# Shaping a minibinder against a SLAP domain-containing protein

The target is a SLAP domain-containing protein from Savagea, or possibly one domain of it. The binder is an 88-residue helical miniprotein.

Target sequence: MQIQFHPTWERQLSKSDLDIWKQTYETSTSKTNERFSPILPVRKKDGGIAVHTFIQNASDHILRIEAPKMNYETNNTLIATAQFPYTLEIPANSVMPWTFVFSKTMLRNDEHLHGQLHWTNC

Starting binder: SEAEEEAERIREELRRAVVHMALYMEPFEAAELLKLVNAARESRDPEERRRYLREFRRLLEIVFEVGGDERLEREALRLFREYLRALQ

In silico complex, binder last:
């Protein structure tokens, strides 16, 4: 699958900048076939969590993620939940780097850093 | 010139710092920070450049109040200030 950047972000990047994400994705040993993989979380100063990931679309169609409700979970424990106000379109056979930022007020459990991302629509 | 080359080296270092911070923030936020770096490069007015630095600082404070790394924030601000000095 090819790495594709959001157009707004891509316009600001140089060729060497893009290599950072390519290296991160290609060398990750925790990468799976899940929609959001690998999962690279960082604890924020306010206690929140920034979840850096790659949105994987192995299908032949554009994947559209509209105003997603994102749950960040481990072993059936909900760590964080939030609805994000944007729409992401991931081209066919592509991965898109993205960071979902959960503020402290979005946390349901603050003892865990590592988890998995799931998106839901009603 | 040597001054122009130094300014460009500092600008690239600043850009790399902002790109690195995109691992910790939504890419839309990182794109806005990079737009301010580019605006400073294109401006010929020192007062306008200082306004871009103030906006860059304001956006960093918003982003890093939510959960950044203070070292990254301080380094990016240091580099932006050095860049503006090199352009004068």

The target's site includes helical residues (Trp9, Gln12, Asp17, Ile20, Trp21), strand residues (Val42, Lys44, His52, Trp98, Thr99, Val101) and loop residues (His6, Lys45, Asp46, Tyr86). All structures and binding effects here come from computation, not experiment. Each candidate adds binder substitutions to the best design so far and is compared with it.

## Glu26Gln + Lys35Arg

Should Glu26Gln + Lys35Arg go into affinity maturation? No; the pair is predicted to undermine binding badly. In the starting binder, loop residue Glu26 hydrogen-bonds to target Tyr86, and Lys35 in helix 2 rests against target Gln12. Glutamine may be a weaker acceptor for that bond, but the candidate cannot be placed reliably, and neither change is isolated.

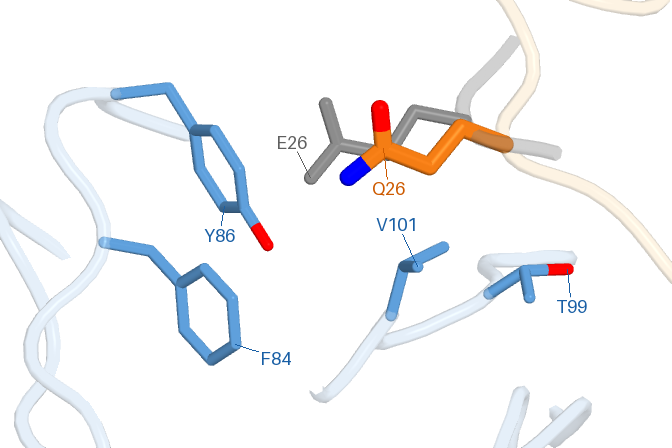
Glu26Gln is shown near target Tyr86 and Val101, with the old side chain gray, the new one orange and target residues blue. In every panel, a dashed line is a polar contact in that particular model; the discussion ignores those that don't recur across predictions.

## Ala30Gly

Is binding impaired by Ala30Gly? Yes, severely, according to the prediction. Binder Ala30 in helix 2 sets its methyl group against target Trp9, and with glycine no dependable complex emerges. Glycine probably both removes that contact and loosens the helix.

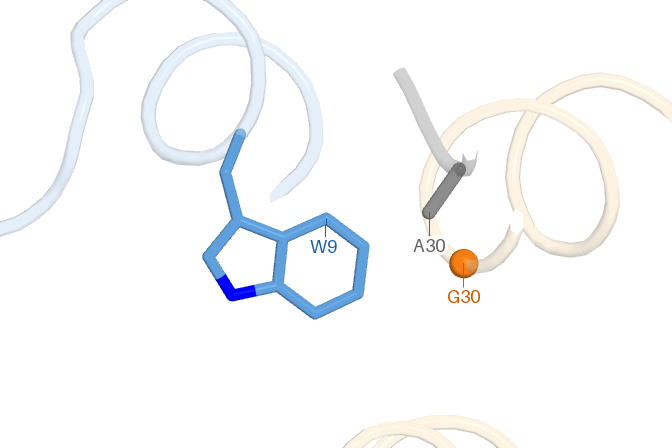
Ala30Gly is shown beside target Trp9.

## Leu23Thr + Ala31Gln + Lys35Tyr + Glu70Tyr

Up, down or flat: how does Leu23Thr + Ala31Gln + Lys35Tyr + Glu70Tyr affect predicted binding? Far down. Beforehand, binder Leu23 touches target Trp21 and His52, Ala31 touches Trp9, Lys35 touches Gln12, and Glu70 touches Lys45. Afterwards the binding mode is uncertain, so the loss cannot be traced to one position.

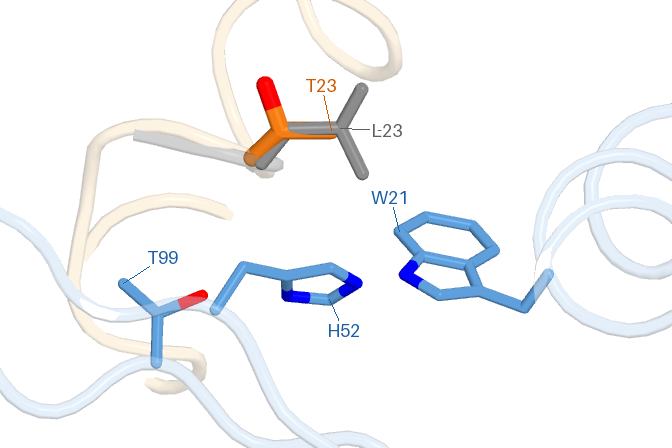
Leu23Thr is overlaid on the earlier design's pose, near target Trp21, His52 and Thr99.

## Leu23Arg + Lys35Arg

Could you tell me whether Leu23Arg + Lys35Arg improves affinity? Yes, predicted affinity improves, and this becomes the best design so far. In binder helix 1, Arg23 gives up leucine's contact with target Trp21 but keeps His52, perhaps through its long aliphatic stem. The backbone hydrogen bond to target Thr99 passes from binder Ala22 to Arg23. Arg35 meets target Gln12 as lysine did.

Neither substitution can claim the gain alone. Since Arg35 is accepted here, Glu26Gln looks the likelier cause of the first candidate's loss.

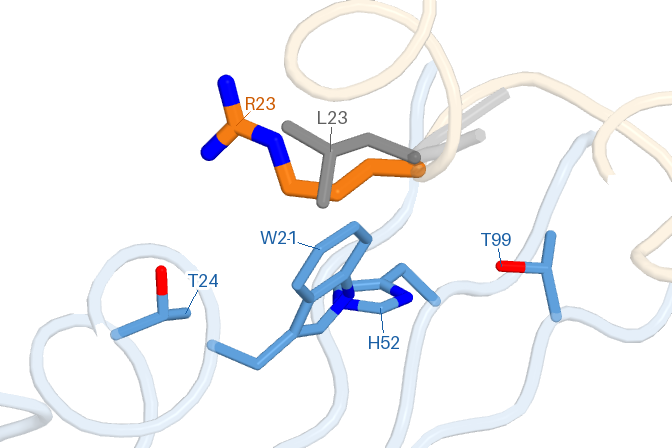
Leu23Arg is shown with target Trp21, Thr24, His52 and Thr99.

## Pro27Thr + Phe28Leu

Should Pro27Thr + Phe28Leu be taken forward? No; modelled binding suffers greatly. Early in binder helix 2, Pro27 nestles against target Trp9, Trp98 and Thr99, with a backbone hydrogen bond to Trp9. Phe28 lies against target His6, Thr8, Tyr86 and Trp98. The candidate has no trustworthy placement, plausibly because this aromatic patch suits the rings that were removed.

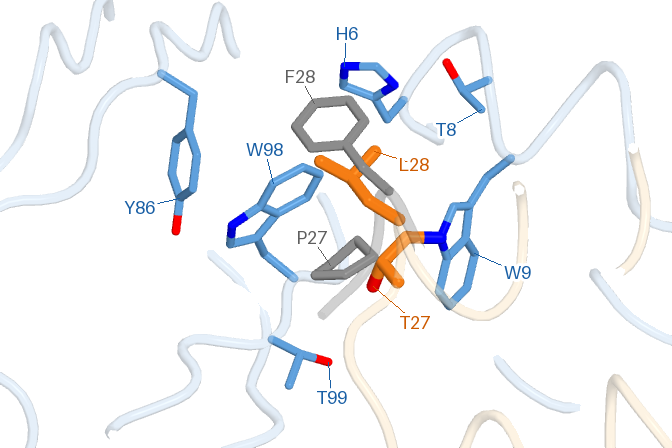
Pro27Thr + Phe28Leu is shown among target His6, Trp9, Tyr86 and Trp98.

## Arg23Asn + Ala31Gln + Val66Gln + Glu73Gln

Is binding impaired by Arg23Asn + Ala31Gln + Val66Gln + Glu73Gln? Yes, the predicted loss is large. The changes disturb binder Arg23 at target His52, Ala31 at Trp9, Val66 at Lys44 and Asp46, and Glu73 in its salt bridge with Lys45. Neutral glutamine cannot form that bridge, but without a credible complex the blame stays shared.

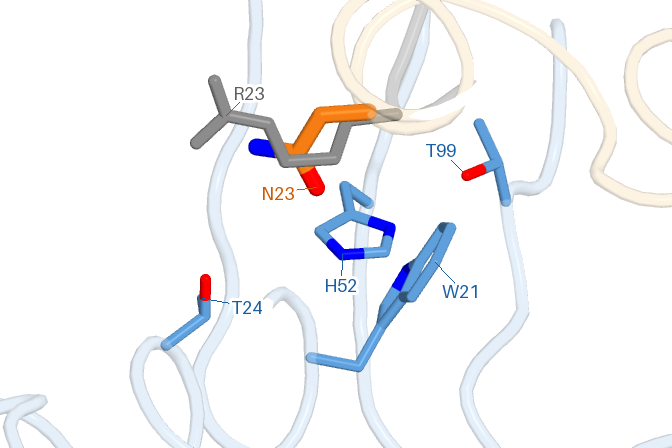
Arg23Asn is overlaid on the earlier design's pose, near target Trp21, His52 and Thr99.

## Glu65Ala

Up, down or flat: what does Glu65Ala do to computed binding? Up, making this the best design so far. Glu65 in binder helix 3 only grazes target Lys45 and Asp46, and alanine just brushes Lys45. Such faint contacts do not explain the gain. Removing a negative charge near Asp46 may help, as may alanine's preference for helices.

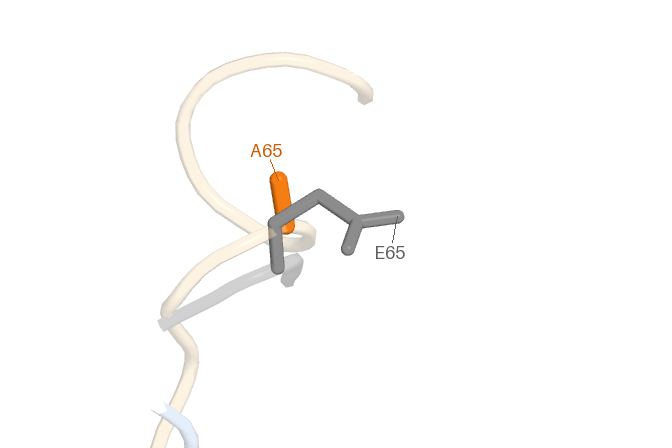
Glu65Ala is shown with no target residue close enough to be drawn.

## Val19Trp

Would you tell me whether Val19Trp improves affinity? No, predicted affinity drops sharply. Val19 in binder helix 1 touches target Asp17 and Trp21, whereas tryptophan leaves Asp17 and reaches Trp9, Leu13 and Trp21.

Binder Ala22 and Ala30 both lose target Trp9, and the backbone bond to target Thr99 returns from Arg23 to Ala22. Binder Arg15 gains a hydrogen bond to the target's Gln12 backbone, and Ala31 meets target Thr8. The bulky indole seems to displace close packing around Trp9, outweighing these additions.

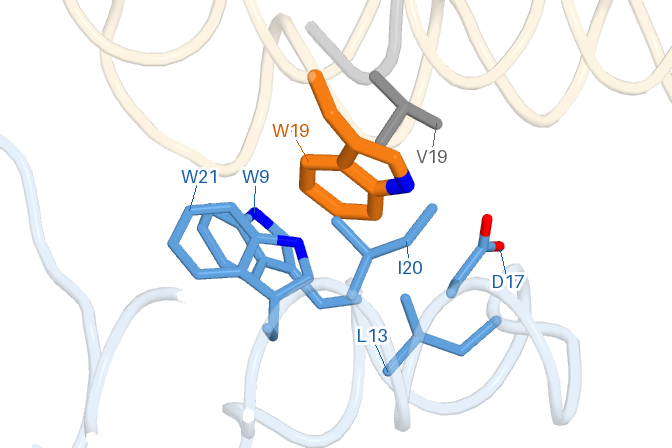
Val19Trp is shown with target Trp9, Leu13, Asp17 and Trp21.

## Leu34Met

Should Leu34Met go into affinity maturation? No; it is expected to weaken binding. Leu34 in binder helix 2 touches target Trp9 and Gln12, while methionine keeps only Gln12. Binder Pro27 loses its bond to target Trp9 and its contact with Thr99, and binder Phe64 loses its backbone bond to target Lys45. New contacts, from binder Ala31 to Thr8 and a Glu70 salt bridge to Lys45, do not compensate. Branched leucine probably fits Trp9 better.

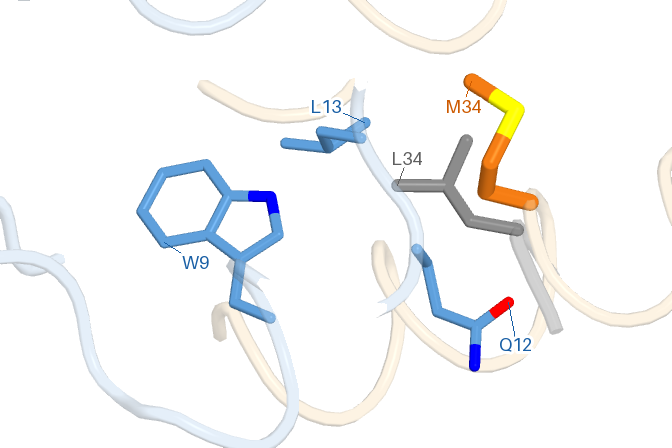
Leu34Met is shown with target Trp9, Gln12 and Leu13.

## Arg15Trp

Is binding impaired by Arg15Trp? Yes, heavily in the model. Arg15 in binder helix 1 forms a salt bridge with target Asp17, and the tryptophan candidate has no convincing bound arrangement. Replacing the positive charge with a bulky neutral ring likely deprives Asp17 of its partner.

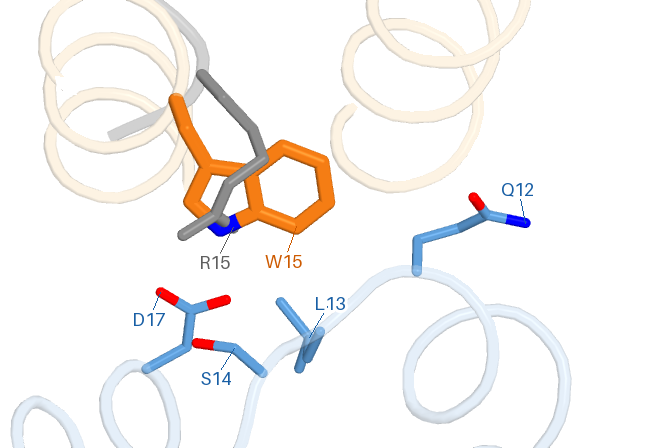
Arg15Trp is overlaid on the earlier design's pose, near target Gln12, Ser14 and Asp17.

## Arg23His + Met25Lys + Pro27Tyr + Leu34Phe

Up, down or flat: where does Arg23His + Met25Lys + Pro27Tyr + Leu34Phe send predicted binding? Steeply down. Binder Pro27 and Leu34 both lie on target Trp9, Arg23 meets His52, and loop residue Met25 skims Thr99 and Val101. Larger rings might crowd Trp9, but the new complex is too uncertain to show this.

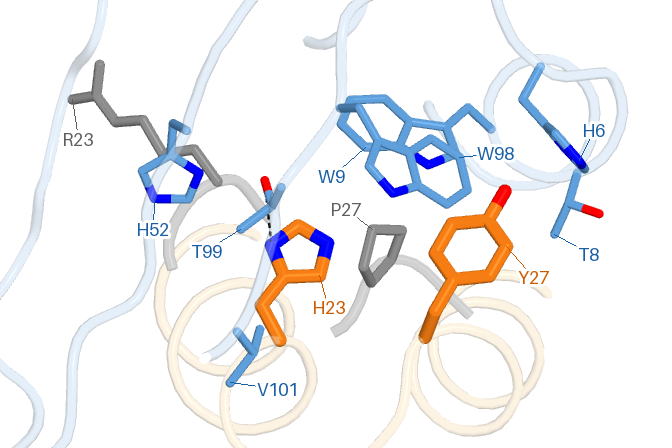
Pro27Tyr and Arg23His are shown with target Trp9, His52, Trp98 and Thr99.

## Arg15Gln + Met25Gln + Leu34Met + Arg35Thr

Could you say whether Arg15Gln + Met25Gln + Leu34Met + Arg35Thr improves affinity? No, computed affinity falls a long way. The candidate removes the binder's charge opposite target Asp17, shortens Arg35 beside Gln12, alters the marginal Met25 and repeats Leu34Met. No reliable pose results. Leu34Met alone costs less, suggesting that the other changes add to the harm.

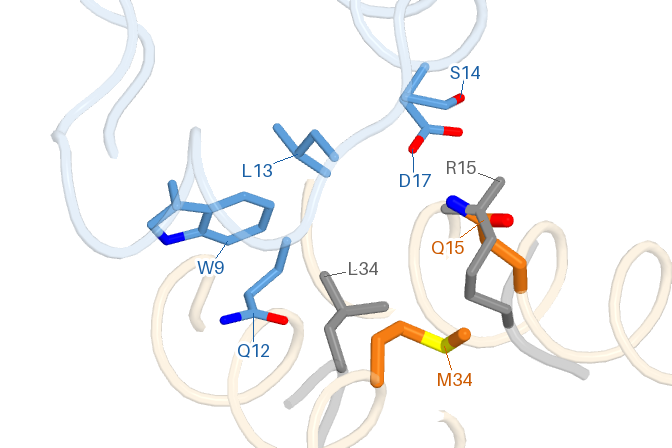
Leu34Met and Arg15Gln are overlaid on the earlier design's pose, near target Trp9, Gln12 and Asp17.

## Pro27Leu

Should Pro27Leu be taken forward? No; it is predicted to undermine binding. Leucine still touches target Trp9 and Trp98 and adds His6, but loses proline's Thr99 contact and backbone bond to Trp9. A hydrophobic side chain apparently does only part of the job, and proline's rigid ring may also position the binder's backbone.

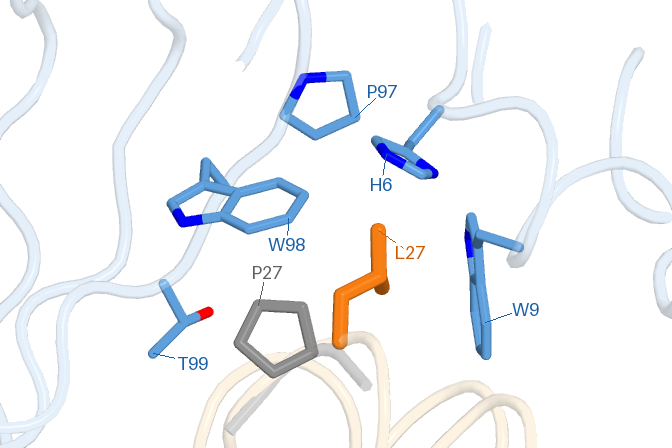
Pro27Leu is shown with target His6, Trp9, Trp98 and Thr99.

## Arg35Tyr + Glu73Arg

Is binding impaired by Arg35Tyr + Glu73Arg? Yes, the modelled impairment is severe. Binder Arg35 rests on target Gln12, and Glu73 in helix 4 pairs with target Lys45. Reversing the charge at 73 could turn attraction into repulsion, though the candidate's placement is unresolved and tyrosine may contribute too.

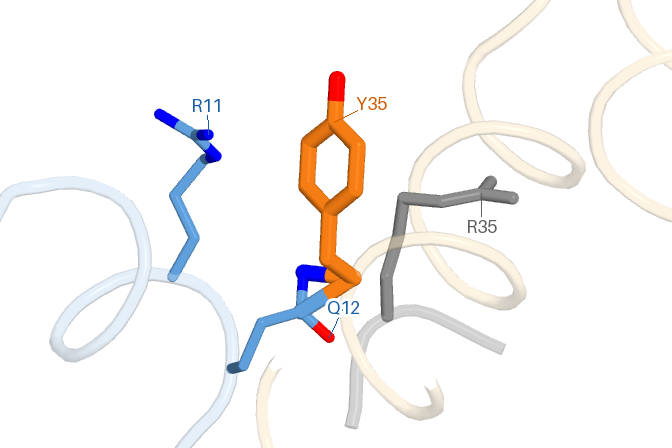
Arg35Tyr is shown near target Arg11 and Gln12.

## Val19Leu + Phe64Ala + Val66Thr + Glu70Asp

Up, down or flat: how does Val19Leu + Phe64Ala + Val66Thr + Glu70Asp affect predicted binding? Up, and the whole set is carried into the best design so far. Binder Leu19 keeps target Asp17 and Trp21 while adding Trp9 and Ile20. Nearby, binder Arg16 gains target Ile20, and Arg15 bonds to the target's Gln12 backbone. Leucine seems to fill this space without tryptophan's crowding.

Binder Asp70 lies against target Lys45 and forms a salt bridge, where Glu70 had no stable contact. Binder Ala64 and Thr66 retain backbone bonds to target Lys45 and Lys44, respectively, and Thr66 still touches Asp46 but no longer packs against Lys44. The gain belongs to the combination.

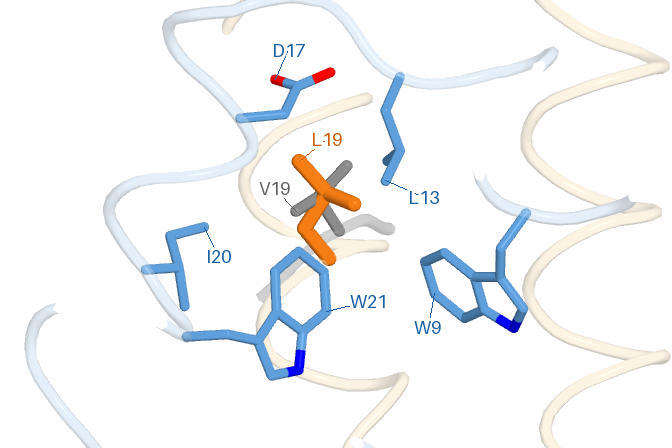
Val19Leu is shown with target Trp9, Asp17, Ile20 and Trp21.

## Pro27Gly

Would you tell me whether Pro27Gly improves affinity? No, expected affinity drops greatly. Glycine keeps the backbone bond to target Trp9 but loses all of proline's packing on Trp9, Trp98 and Thr99, and binder Ala31 picks up target Thr8. Taken with the milder loss for leucine, this suggests that nonpolar packing at 27 matters more than the bond alone.

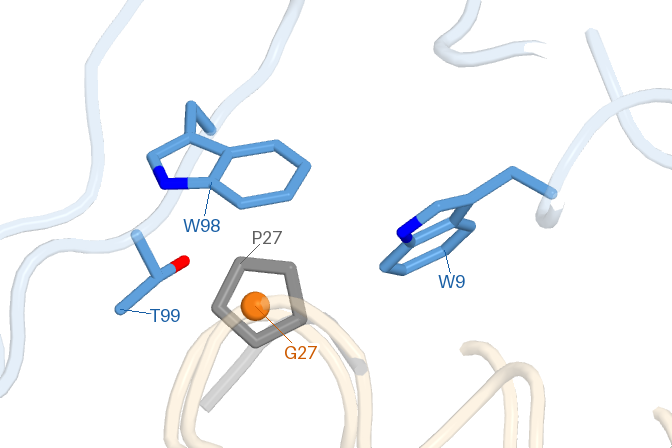
Pro27Gly is shown with target Trp9, Trp98 and Thr99.

## Glu26Phe

Should Glu26Phe go into affinity maturation? No; predicted binding is much weaker. Binder Glu26 now rests against target Val101, and with phenylalanine the complex cannot be modelled with confidence. That contact alone does not explain the loss. Both candidates that replace Glu26 fare badly, hinting that its carboxylate matters.

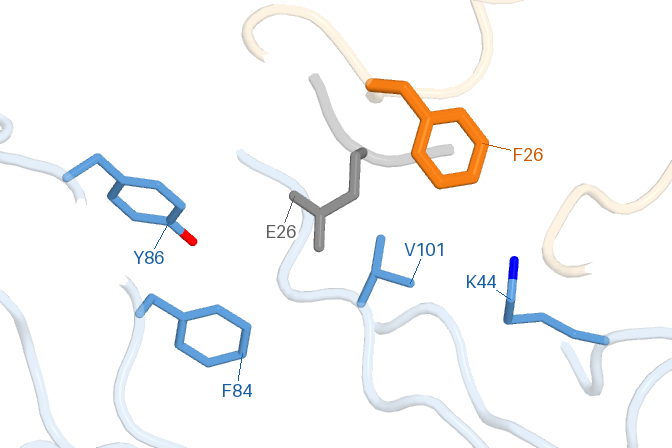
Glu26Phe is shown with target Lys44, Phe84, Tyr86 and Val101.

## Phe28Glu + Ile62Arg

Is binding impaired by Phe28Glu + Ile62Arg? Yes, strongly in the prediction. Glu28 holds none of phenylalanine's contacts with target His6, Thr8, Tyr86 and Trp98. Binder Arg16 and Leu19 also lose target Ile20, and Leu19 loses Trp21, although Val63 gains a backbone bond to target Lys44. Position 62 in helix 3 has no lasting target contact either way. Placing a charge in the aromatic patch is the likelier cause, but Arg62 could disturb the binder's fold.

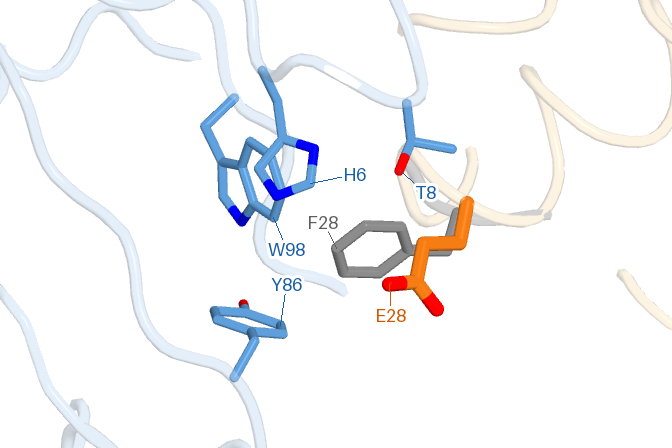
Phe28Glu is shown with target His6, Thr8, Tyr86 and Trp98.

## What this target wants from a binder

The best design overall carries Val19Leu + Leu23Arg + Lys35Arg + Phe64Ala + Glu65Ala + Val66Thr + Glu70Asp. It is predicted to bind far better than the starting design, with a confidently modelled interface.

Final binder: SEAEEEAERIREELRRAVLHMARYMEPFEAAELLRLVNAARESRDPEERRRYLREFRRLLEIVAATGGDDRLEREALRLFREYLRALQ

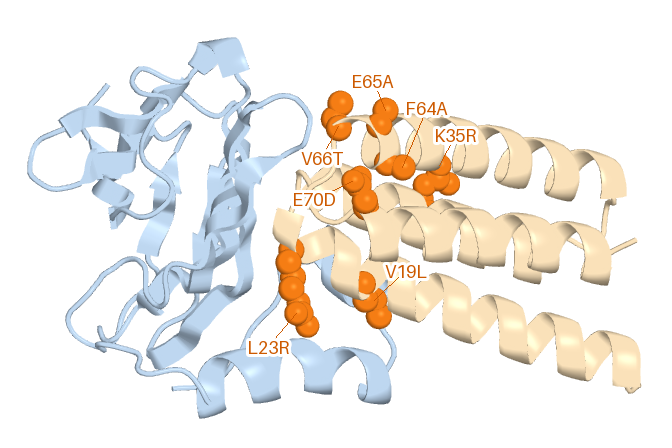
The whole final complex shows the target in pale blue and the binder in pale orange, with side chains that differ from the start as orange spheres.

The predictions favor a close nonpolar fit around target Trp9, supplied by binder Leu19, Ala22, Pro27, Ala30, Ala31 and Leu34. They also favor keeping aromatic Phe28 against target His6, Tyr86 and Trp98.

Around this core, they favor binder Arg15 opposite target Asp17, Arg23 against His52, Glu26 beside Val101, and Arg35 and Asn38 at Gln12. Target Lys44 and Lys45 take backbone hydrogen bonds, and Lys45 pairs with acidic binder residues at 70 and 73. Alanine is preferred to glutamate at 65. Support for Leu19, Arg23, Arg35, Phe28 and the acids at 70 and 73 comes from combined changes, so their individual worth is less certain.

The predictions disfavor glycine at 27 or 30, leucine at 27, methionine at 34, and large aromatic rings at 15, 19 or 26. A charge at 28 and a positive residue at 73 are probably best avoided too.